Researcher: The target is UPF0250 protein MB2181_01435 from Nitrosomonadales, or possibly one domain of it: MAIDPSETLIEFPCEFPIKVIGIVSEQYTDNIVRIIQKHAPNFSTDFLDMKESNQGTYISLTCNIYVTSKVQLDNLYKDLSSYPETKFVL

The starting antibody Fv, numbered sequentially along each chain, is: VH: QVQLKESGPGLVAPSQSLSITCTVSGFSLTEAVHHWVRQPPGKGLEWLGMMNLRGTTYYNSALKSRLSISKDNSKSQVFLKMNSLQTDDTAMYYCASLYKFGDPEMEYWGQGTSVTVSS VL: DIVMTQSPSSLAMSVGQKVTMNCKSSQSVYDDVVGFDALAWYQQKPGQSPKLLIYFASFRASGVPDRFIGSGSGTDFTLTISSVEAEDLADYFCQQSYSKPSTFGGGTKVEIK

Co-folded model of the target and the binder:
């Protein structure tokens, strides 16, 4: 779900948490990291917290991303949301 | 198009083992979570277990000692084995899949295969 | 195990009427990993396999008509058919996928008068 630009209260630059949910797989995390690095090249797994759901079906990636503009953040949300393995971006 | 089709023995004697095969087309087995569910005649649904994309298996604890789930990627088949069958194991057995590019939860179901446990 | 209790066990409605059925879990099925209640609804028409209608309490699965509405949270969930059609004759099951083993409710049988 993309952030509504007209209603943002975010002051830039900031560290912004994004939660990305998908199906547990070997490739999902790496693919999400690559998408984030396209927009925030300094991002690494040091800024990522992973949790698997109790039943072992879903994985949540909580990504703390340094963002410098609303445009950067909006484009990142768009790319994360359009990635075919992404179930939700929160 | 995605299709799942179960095949099993139909009739099984008590104390014997059940083996059911789910043949999957439309996606690779490594792209889905695979579930097994059964339904006794005229009754509700009971989850038996699942295998996730990594091949990790999880089982209904009430049945865990009797169940195993495995797969053969080259044949596009997922297998359910259940040991020590009794008459109350009589049910329709379904495979169901959560495809990684599809909707969450059990989006795809096979037609089911009937298993009767009788002397 | 999480017990799922559905009510009513059966009901009969005329075409065009609103159908409401309930599902209650013995404990919360909110899954903070996914950020939603891990509650699904399935339709099973006579002689057929179950079909996914609703996932995460309120999201319609692909191809499911808009008349099917899932709502609720925590332990109390509702499936509504806003204007029932003849082809909606089926059993309806809720399912929690929060905790192993995943469990289903006993079902609600919907008949069309």
């Amino acid at each position: 779900m993309a952030i509504d630009p007209s209603e943002t209260l975010i002051e830039f630059p900031c560290e912004f948490p994004i939660k990305v949910i998908g199906i547990v797989s070997e490739q999902y995390t790496d693919n999400i990291v690559r998408i984030i690095q396209k927009h925030a090249p300094n991002f690494s797994t040091d800024f990522l917290d992973m949790k698997e759901s109790n039943q072992g079906t879903y994985i949540s990636l909580t990504c703390n991303i340094y963002v410098t503009s609303k445009v950067q953040l909006d484009n990142l949300y768009k790319d994360l949301s359009s990635y075919p393995e992404t179930k939700f971006v929160l | 198009q995605v299709q799942l089709k179960e095949s099993g023995p139909g009739l099984v004697a008590p104390s014997q083992s059940l083996s059911i095969t789910c043949t999957v087309s439309g996606f690779s087995l490594t792209e889905a979570v695979h579930h097994w569910v059964r339904q006794p005649p005229g009754k509700g649904l009971e989850w038996l277990g699942m295998m996730n994309l990594r091949g990790t298996t999880y089982y209904n604890s009430a049945l865990k000692s009797r169940l195993s789930i495995s797969k053969d990627n080259s044949k596009s088949q997922v297998f359910l084995k259940m040991n020590s069958l009794q008459t109350d194991d009589t049910a329709m057995y379904y495979c169901a899949s959560l495809y990684k590019f599809g909707d969450p939860e059990m989006e795809y179901w096979g037609q089911g295969t009937s298993v009767t446990v009788s002397s | 195990d999480i017990v799922m209790t559905q009510s009513p066990s059966s009901l009969a409605m005329s075409v065009g009427q609103k159908v409401t059925m309930n599902c209650k879990s013995s404990q919360s099925v909110y899954d903070d990993v996914v950020g939603f209640d891990a509650l699904a609804w399935y339709q099973q028409k006579p002689g057929q396999s179950p079909k996914l209608l609703i996932y995460f309490a309120s999201f319609r699965a692909s191809g499911v008509p808009d008349r099917f509405i899932g709502s609720g949270s925590g332990t109390d969930f509702t499936l509504t058919i806003s204007s029932v059609e003849a082809e909606d004759l089926a059993d309806y099951f809720c399912q929690q996928s929060y905790s192993k083993p995943s469990t289903f409710g006993g079902g609600t049988k919907v008949e069309i008068k």

Modeller: All structures and binding outcomes here are computed predictions, not measurements.

Researcher: What does heavy L53F + light D31Y + light F59V do?

Modeller: It gives a far poorer predicted binder, so the starting design remains the baseline. Heavy L53 lies against target I23 and S25, light F59 meets target F88, and light D31 grazes target S53. The variant cannot be placed reliably, so its contacts are unknown.

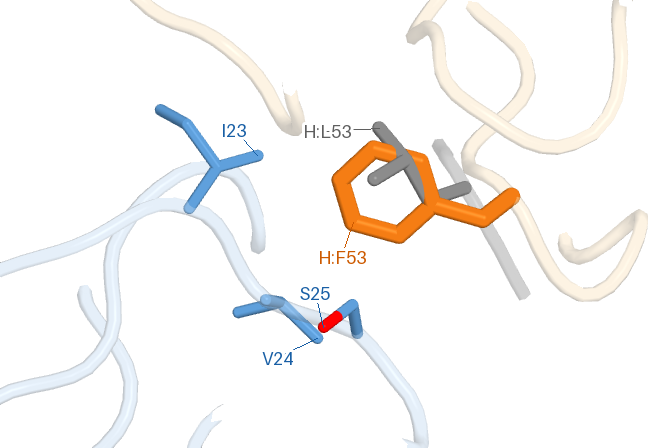
Heavy L53F is overlaid on the baseline pose, with the old side chain gray, the new one orange, and target I23, V24 and S25 blue. Here and below, any dashes link polar atoms that lie close in one sampled model; the text goes by what most predictions agree on, which may be fewer bonds.

Researcher: What about heavy K100P + light G35L + light S102D?

Modeller: The modelled interaction gets much weaker. Heavy K100, in CDR-H3, touches target I23, forms a salt bridge with target E85 and hydrogen-bonds through its backbone to target K87. Both light positions are peripheral. No dependable complex emerges, but proline lacks both the charge and a backbone NH, making it a plausible cause.

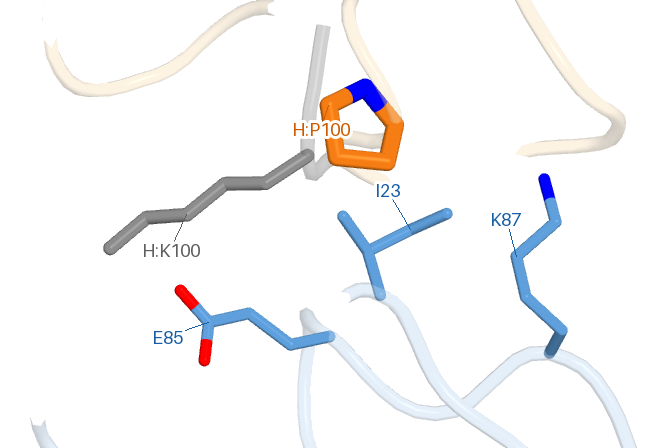
Heavy K100P is shown with target I23, E85 and K87.

Researcher: How does heavy L53W + heavy P104S fare?

Modeller: It is a poorer predicted binder. The CDR-H2 tryptophan leaves target I23, lies along V24, S25 and E26, and bonds to the V24 backbone, while heavy R54 loses its contact with target V24. The serine only brushes target Y58, where proline sat snugly. These losses may outweigh the gains.

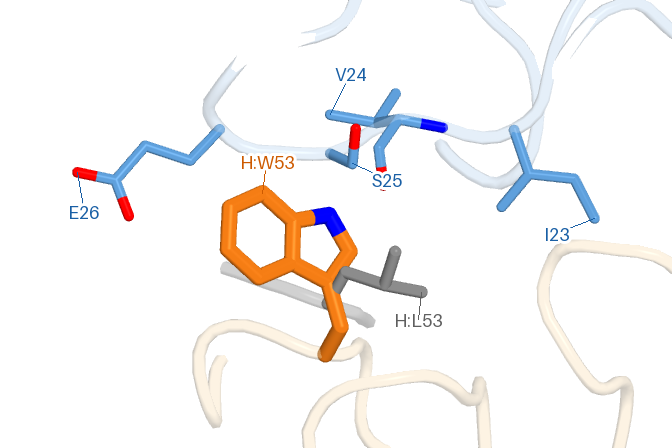
Heavy L53W is shown with target I23, V24, S25 and E26.

Researcher: And heavy K100V + light F36G?

Modeller: The modelled interaction becomes far weaker. Valine cannot form the salt bridge to target E85, and glycine removes the CDR-L1 ring resting on target F88. Either could matter, but there is no trustworthy structure to inspect.

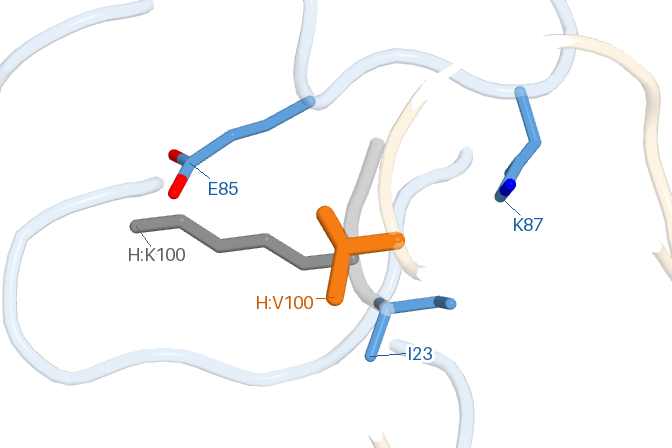
Heavy K100V appears beside target I23, E85 and K87.

Researcher: What happens with heavy P104L + light Y55H?

Modeller: That makes a poorer predicted binder. Leucine keeps the contact with target Y58 and also reaches K87 and F88, but heavy E105 loses its backbone bond to target Y58. Light framework position 55 gives up a faint contact with target F88. Proline's rigidity may serve CDR-H3 better than extra hydrophobic surface.

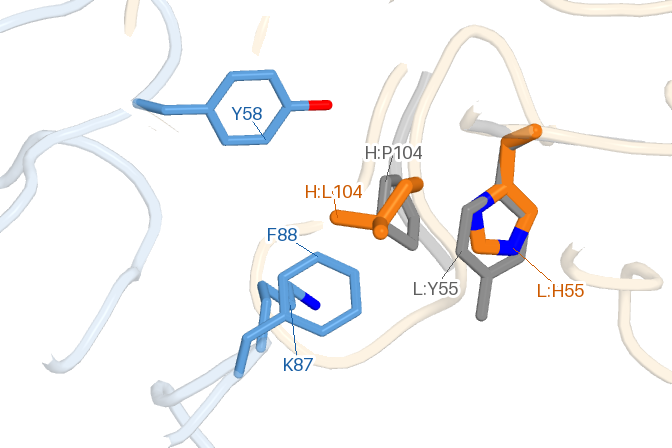
Heavy P104L + light Y55H is shown with target Y58, K87 and F88.

Researcher: What about heavy F101M + light F36K?

Modeller: This is a better predicted binder and becomes the baseline. Methionine lies against target P84 and E85, and lysine against target F88, as the phenylalanines did. Flexible chains may fit these surfaces more easily, and lysine can interact favorably with an aromatic ring. Still, the contacts do not explain the gain, since hydrogen bonds to target K19 and N54 are lost elsewhere.

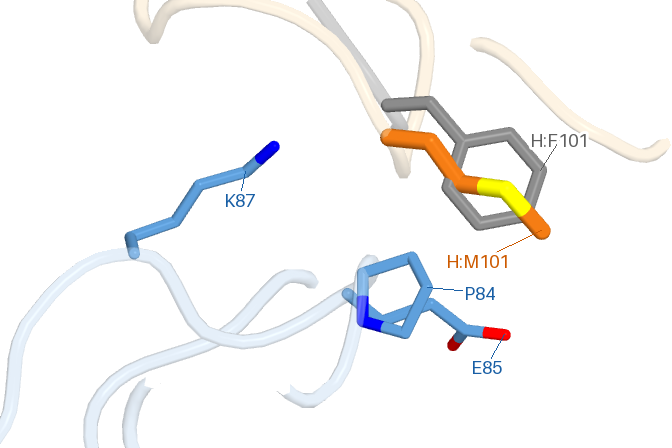
Heavy F101M is drawn with target P84, E85 and K87.

Researcher: How does heavy V33F + light V34K + light S99G compare?

Modeller: The modelled interaction gets much weaker. Light V34 sits against target Y58 and F88, whereas the other two positions make only glancing contact. A long, charged side chain may suit that aromatic patch badly, though the variant's placement is too uncertain to tell.

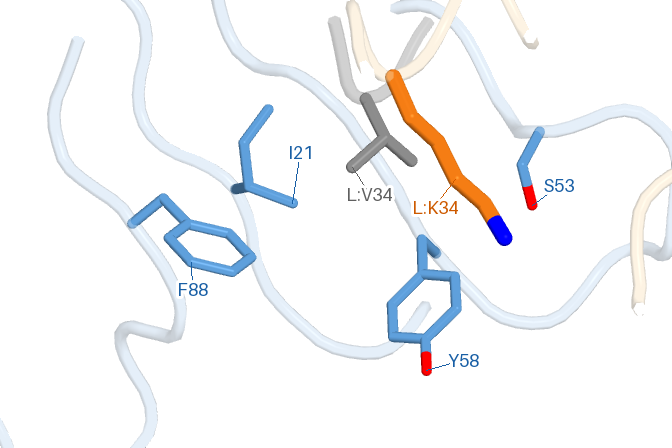
Light V34K is overlaid on the baseline pose with target I21, S53, Y58 and F88.

Researcher: And light V34F + light K36Y?

Modeller: It is a far poorer predicted binder. Both original CDR-L1 residues touch target F88, and the valine also meets target Y58. Two rings might crowd this spot, but no reliable arrangement is available to confirm that.

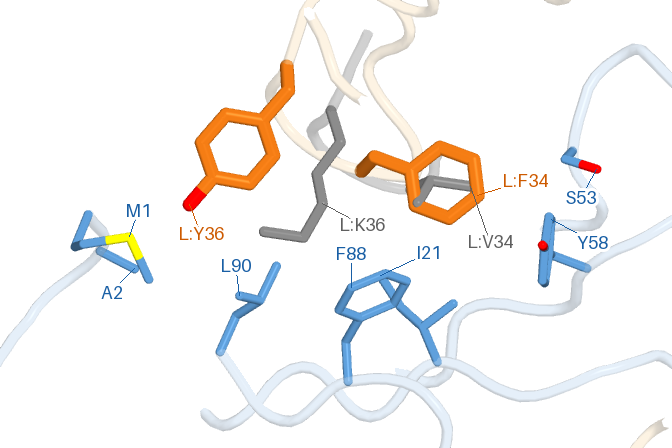
Light V34F + light K36Y appears with target residues including I21, Y58, F88 and L90.

Researcher: What comes of heavy V33A + heavy K100R?

Modeller: A much weaker modelled interaction. Arginine keeps the salt bridge to target E85 and the backbone bond to K87, and also touches I23. Alanine, in CDR-H1, loses valine's faint contacts with target I23 and T57. Such modest differences do not explain so large a drop.

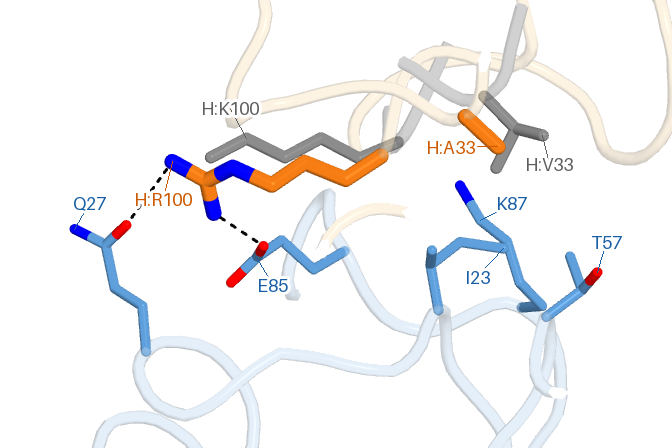
Heavy V33A + heavy K100R is shown with target I23, Q27, T57, E85 and K87.

Researcher: What does heavy Y99L + light D31P + light D32Y do?

Modeller: It yields a far poorer predicted binder. The original residues only skim the target: heavy Y99 at K87, and the light aspartates at S53, N54 and K19. Proline and tyrosine might reshape CDR-L1, but without a credible complex that is conjecture.

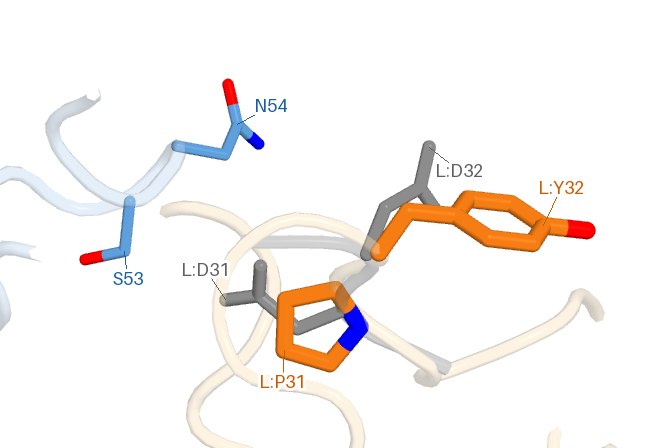
Light D31P + light D32Y is overlaid on the baseline pose with target S53 and N54.

Researcher: How about heavy K100Y + heavy P104N?

Modeller: The modelled interaction gets far weaker. This trial removes both the charge paired with target E85 and the proline resting on target Y58 and K87. The new contacts cannot be established, but CDR-H3 plausibly loses attraction and rigidity together.

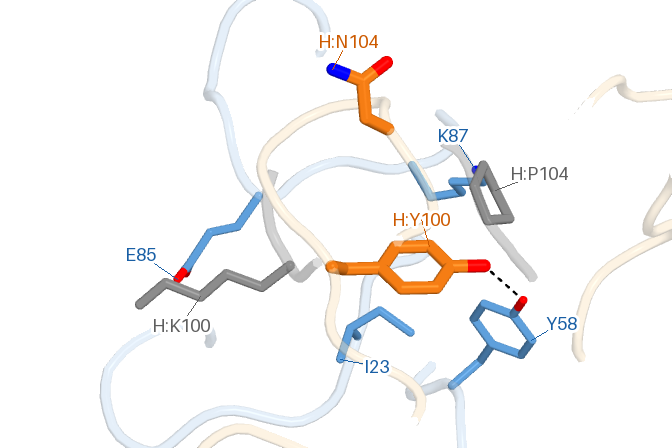
Heavy K100Y + heavy P104N is drawn with target I23, Y58, E85 and K87.

Researcher: And heavy L53A + light P101Q + light S102D?

Modeller: The modelled interaction gets stronger, making this the baseline. Alanine gives up leucine's contact with target I23 and just brushes V24. In CDR-L3, aspartate turns a marginal contact with target Q55 into a hydrogen bond, and glutamine edges up to the same residue. Heavy M50 and N52 also engage target Q55, although light K100 lets go of it and of target N54.

A better fit around target Q55 may be the reason, but no change is isolated. Light S102D also accompanied heavy K100P earlier, so it guarantees nothing.

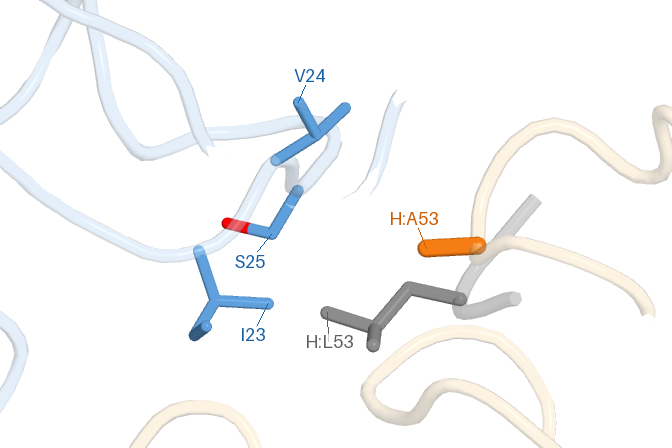
Heavy L53A appears beside target I23, V24 and S25.

Researcher: What happens with light F56Y + light S97G + light S99G?

Modeller: The result is a poorer predicted binder. Tyrosine in CDR-L2 meets target Y58 and F88 as phenylalanine did. Light position 97 loses its faint contacts, light position 99 keeps its own, and CDR-H3 contacts rearrange around target Y58. The glycines may loosen CDR-L3, but the contacts give no clear cause.

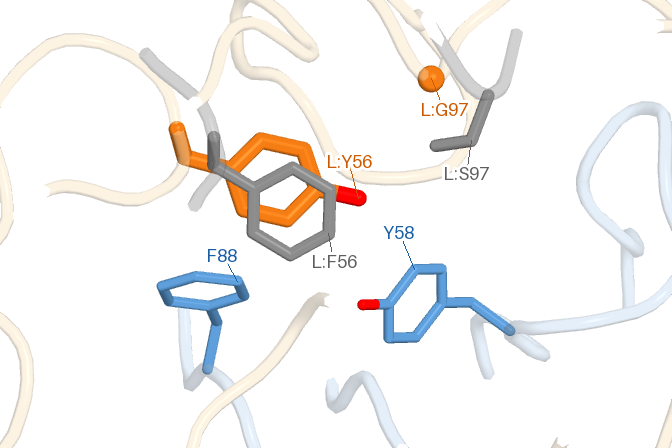
Light F56Y + light S97G is shown with target Y58 and F88.

Researcher: How does heavy K100P + heavy M101F fare?

Modeller: It is a much poorer predicted binder. Proline still touches target I23 but loses the salt bridge to E85 and the backbone bond to K87. Phenylalanine keeps target E85 but loses P84, and heavy E31 now lies near the like-charged target E85. Since the starting design accommodates heavy F101, proline is the likelier cause.

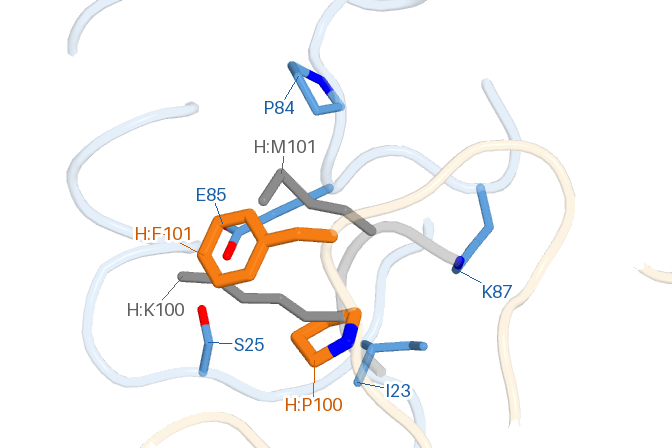
Heavy K100P + heavy M101F is drawn with target I23, S25, P84, E85 and K87.

Researcher: What about light K36D + light S97R?

Modeller: The modelled interaction becomes much weaker. Aspartate loses lysine's contact with target F88, and arginine merely grazes target Y58, as serine did. Heavy K100 also loses its bond to target K87, and heavy M101 its contact with target P84. A short, negative side chain is probably a poor partner for the target F88 ring.

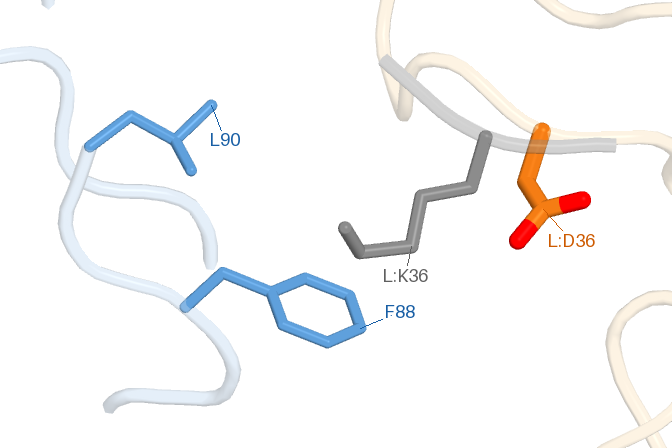
Light K36D appears beside target F88 and L90.

Researcher: And heavy V33I + heavy Y99D + light G35S?

Modeller: That is a better predicted binder and becomes the baseline. Serine hydrogen-bonds to target K19, where glycine made no lasting contact. Isoleucine keeps valine's contact with target T57, and aspartate stays marginal near target I23. Heavy E31 gains contact with target S25 and a bond to the E26 backbone, though near E26's like charge, while some contacts with target I23, G56 and F88 disappear. The new hydrogen bonds may account for the gain, but the changes cannot be separated.

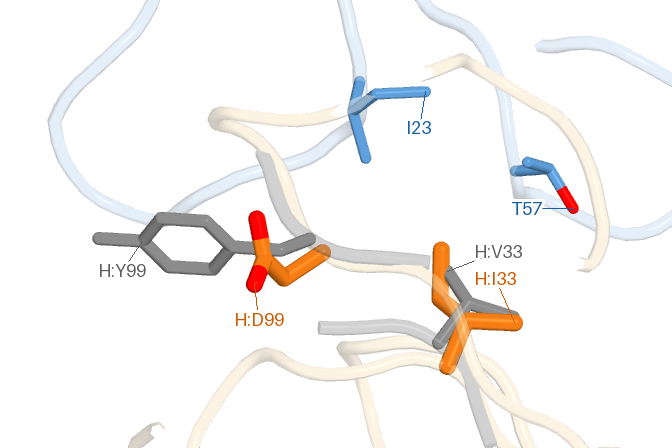
Heavy V33I + heavy Y99D is shown with target I23 and T57.

Researcher: Which design is best overall?

Modeller: This baseline, a far better predicted binder than the start, with a confidently modelled interface. It carries heavy V33I + L53A + Y99D + F101M and light G35S + F36K + P101Q + S102D: VH: QVQLKESGPGLVAPSQSLSITCTVSGFSLTEAIHHWVRQPPGKGLEWLGMMNARGTTYYNSALKSRLSISKDNSKSQVFLKMNSLQTDDTAMYYCASLDKMGDPEMEYWGQGTSVTVSS VL: DIVMTQSPSSLAMSVGQKVTMNCKSSQSVYDDVVSKDALAWYQQKPGQSPKLLIYFASFRASGVPDRFIGSGSGTDFTLTISSVEAEDLADYFCQQSYSKQDTFGGGTKVEIK

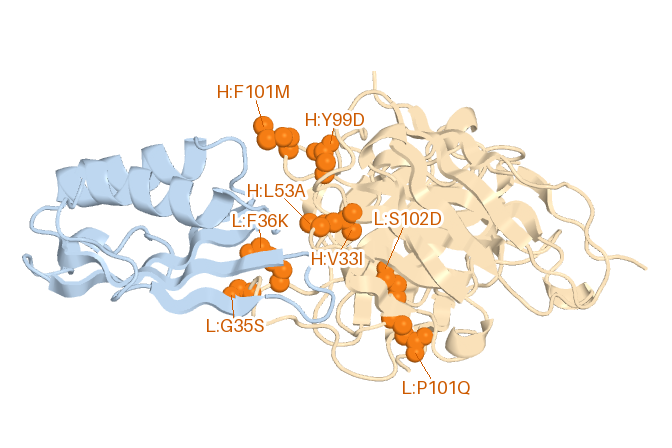
The whole final complex shows the target in pale blue, the binder in pale orange and side chains differing from the start as orange spheres.

Researcher: What does this target want from a binder?

Modeller: The predictions favor lysine at heavy 100, pairing with target E85 while its backbone bonds to target K87. Every trial replacing it, even with arginine, gives a far poorer predicted binder, although always alongside other changes. Nearby, they favor methionine at heavy 101 against target P84 and E85, and proline at heavy 104 against target Y58.

Around target Y58 and F88, they favor compact, hydrophobic light V34, aromatic light F56 and F59, and the long chain of light K36. Polar partners complete the interface: light S35 for target K19, light D102 for target Q55, and heavy R54 for target E52. Heavy 53 appears to suit a small side chain, and heavy 33 a branched aliphatic one against target T57.

With the caution that all of this comes from combined changes, the predictions argue against rings at heavy 53, bulk or charge at light 34, glycine or aspartate at light 36, and new glycines in CDR-L3.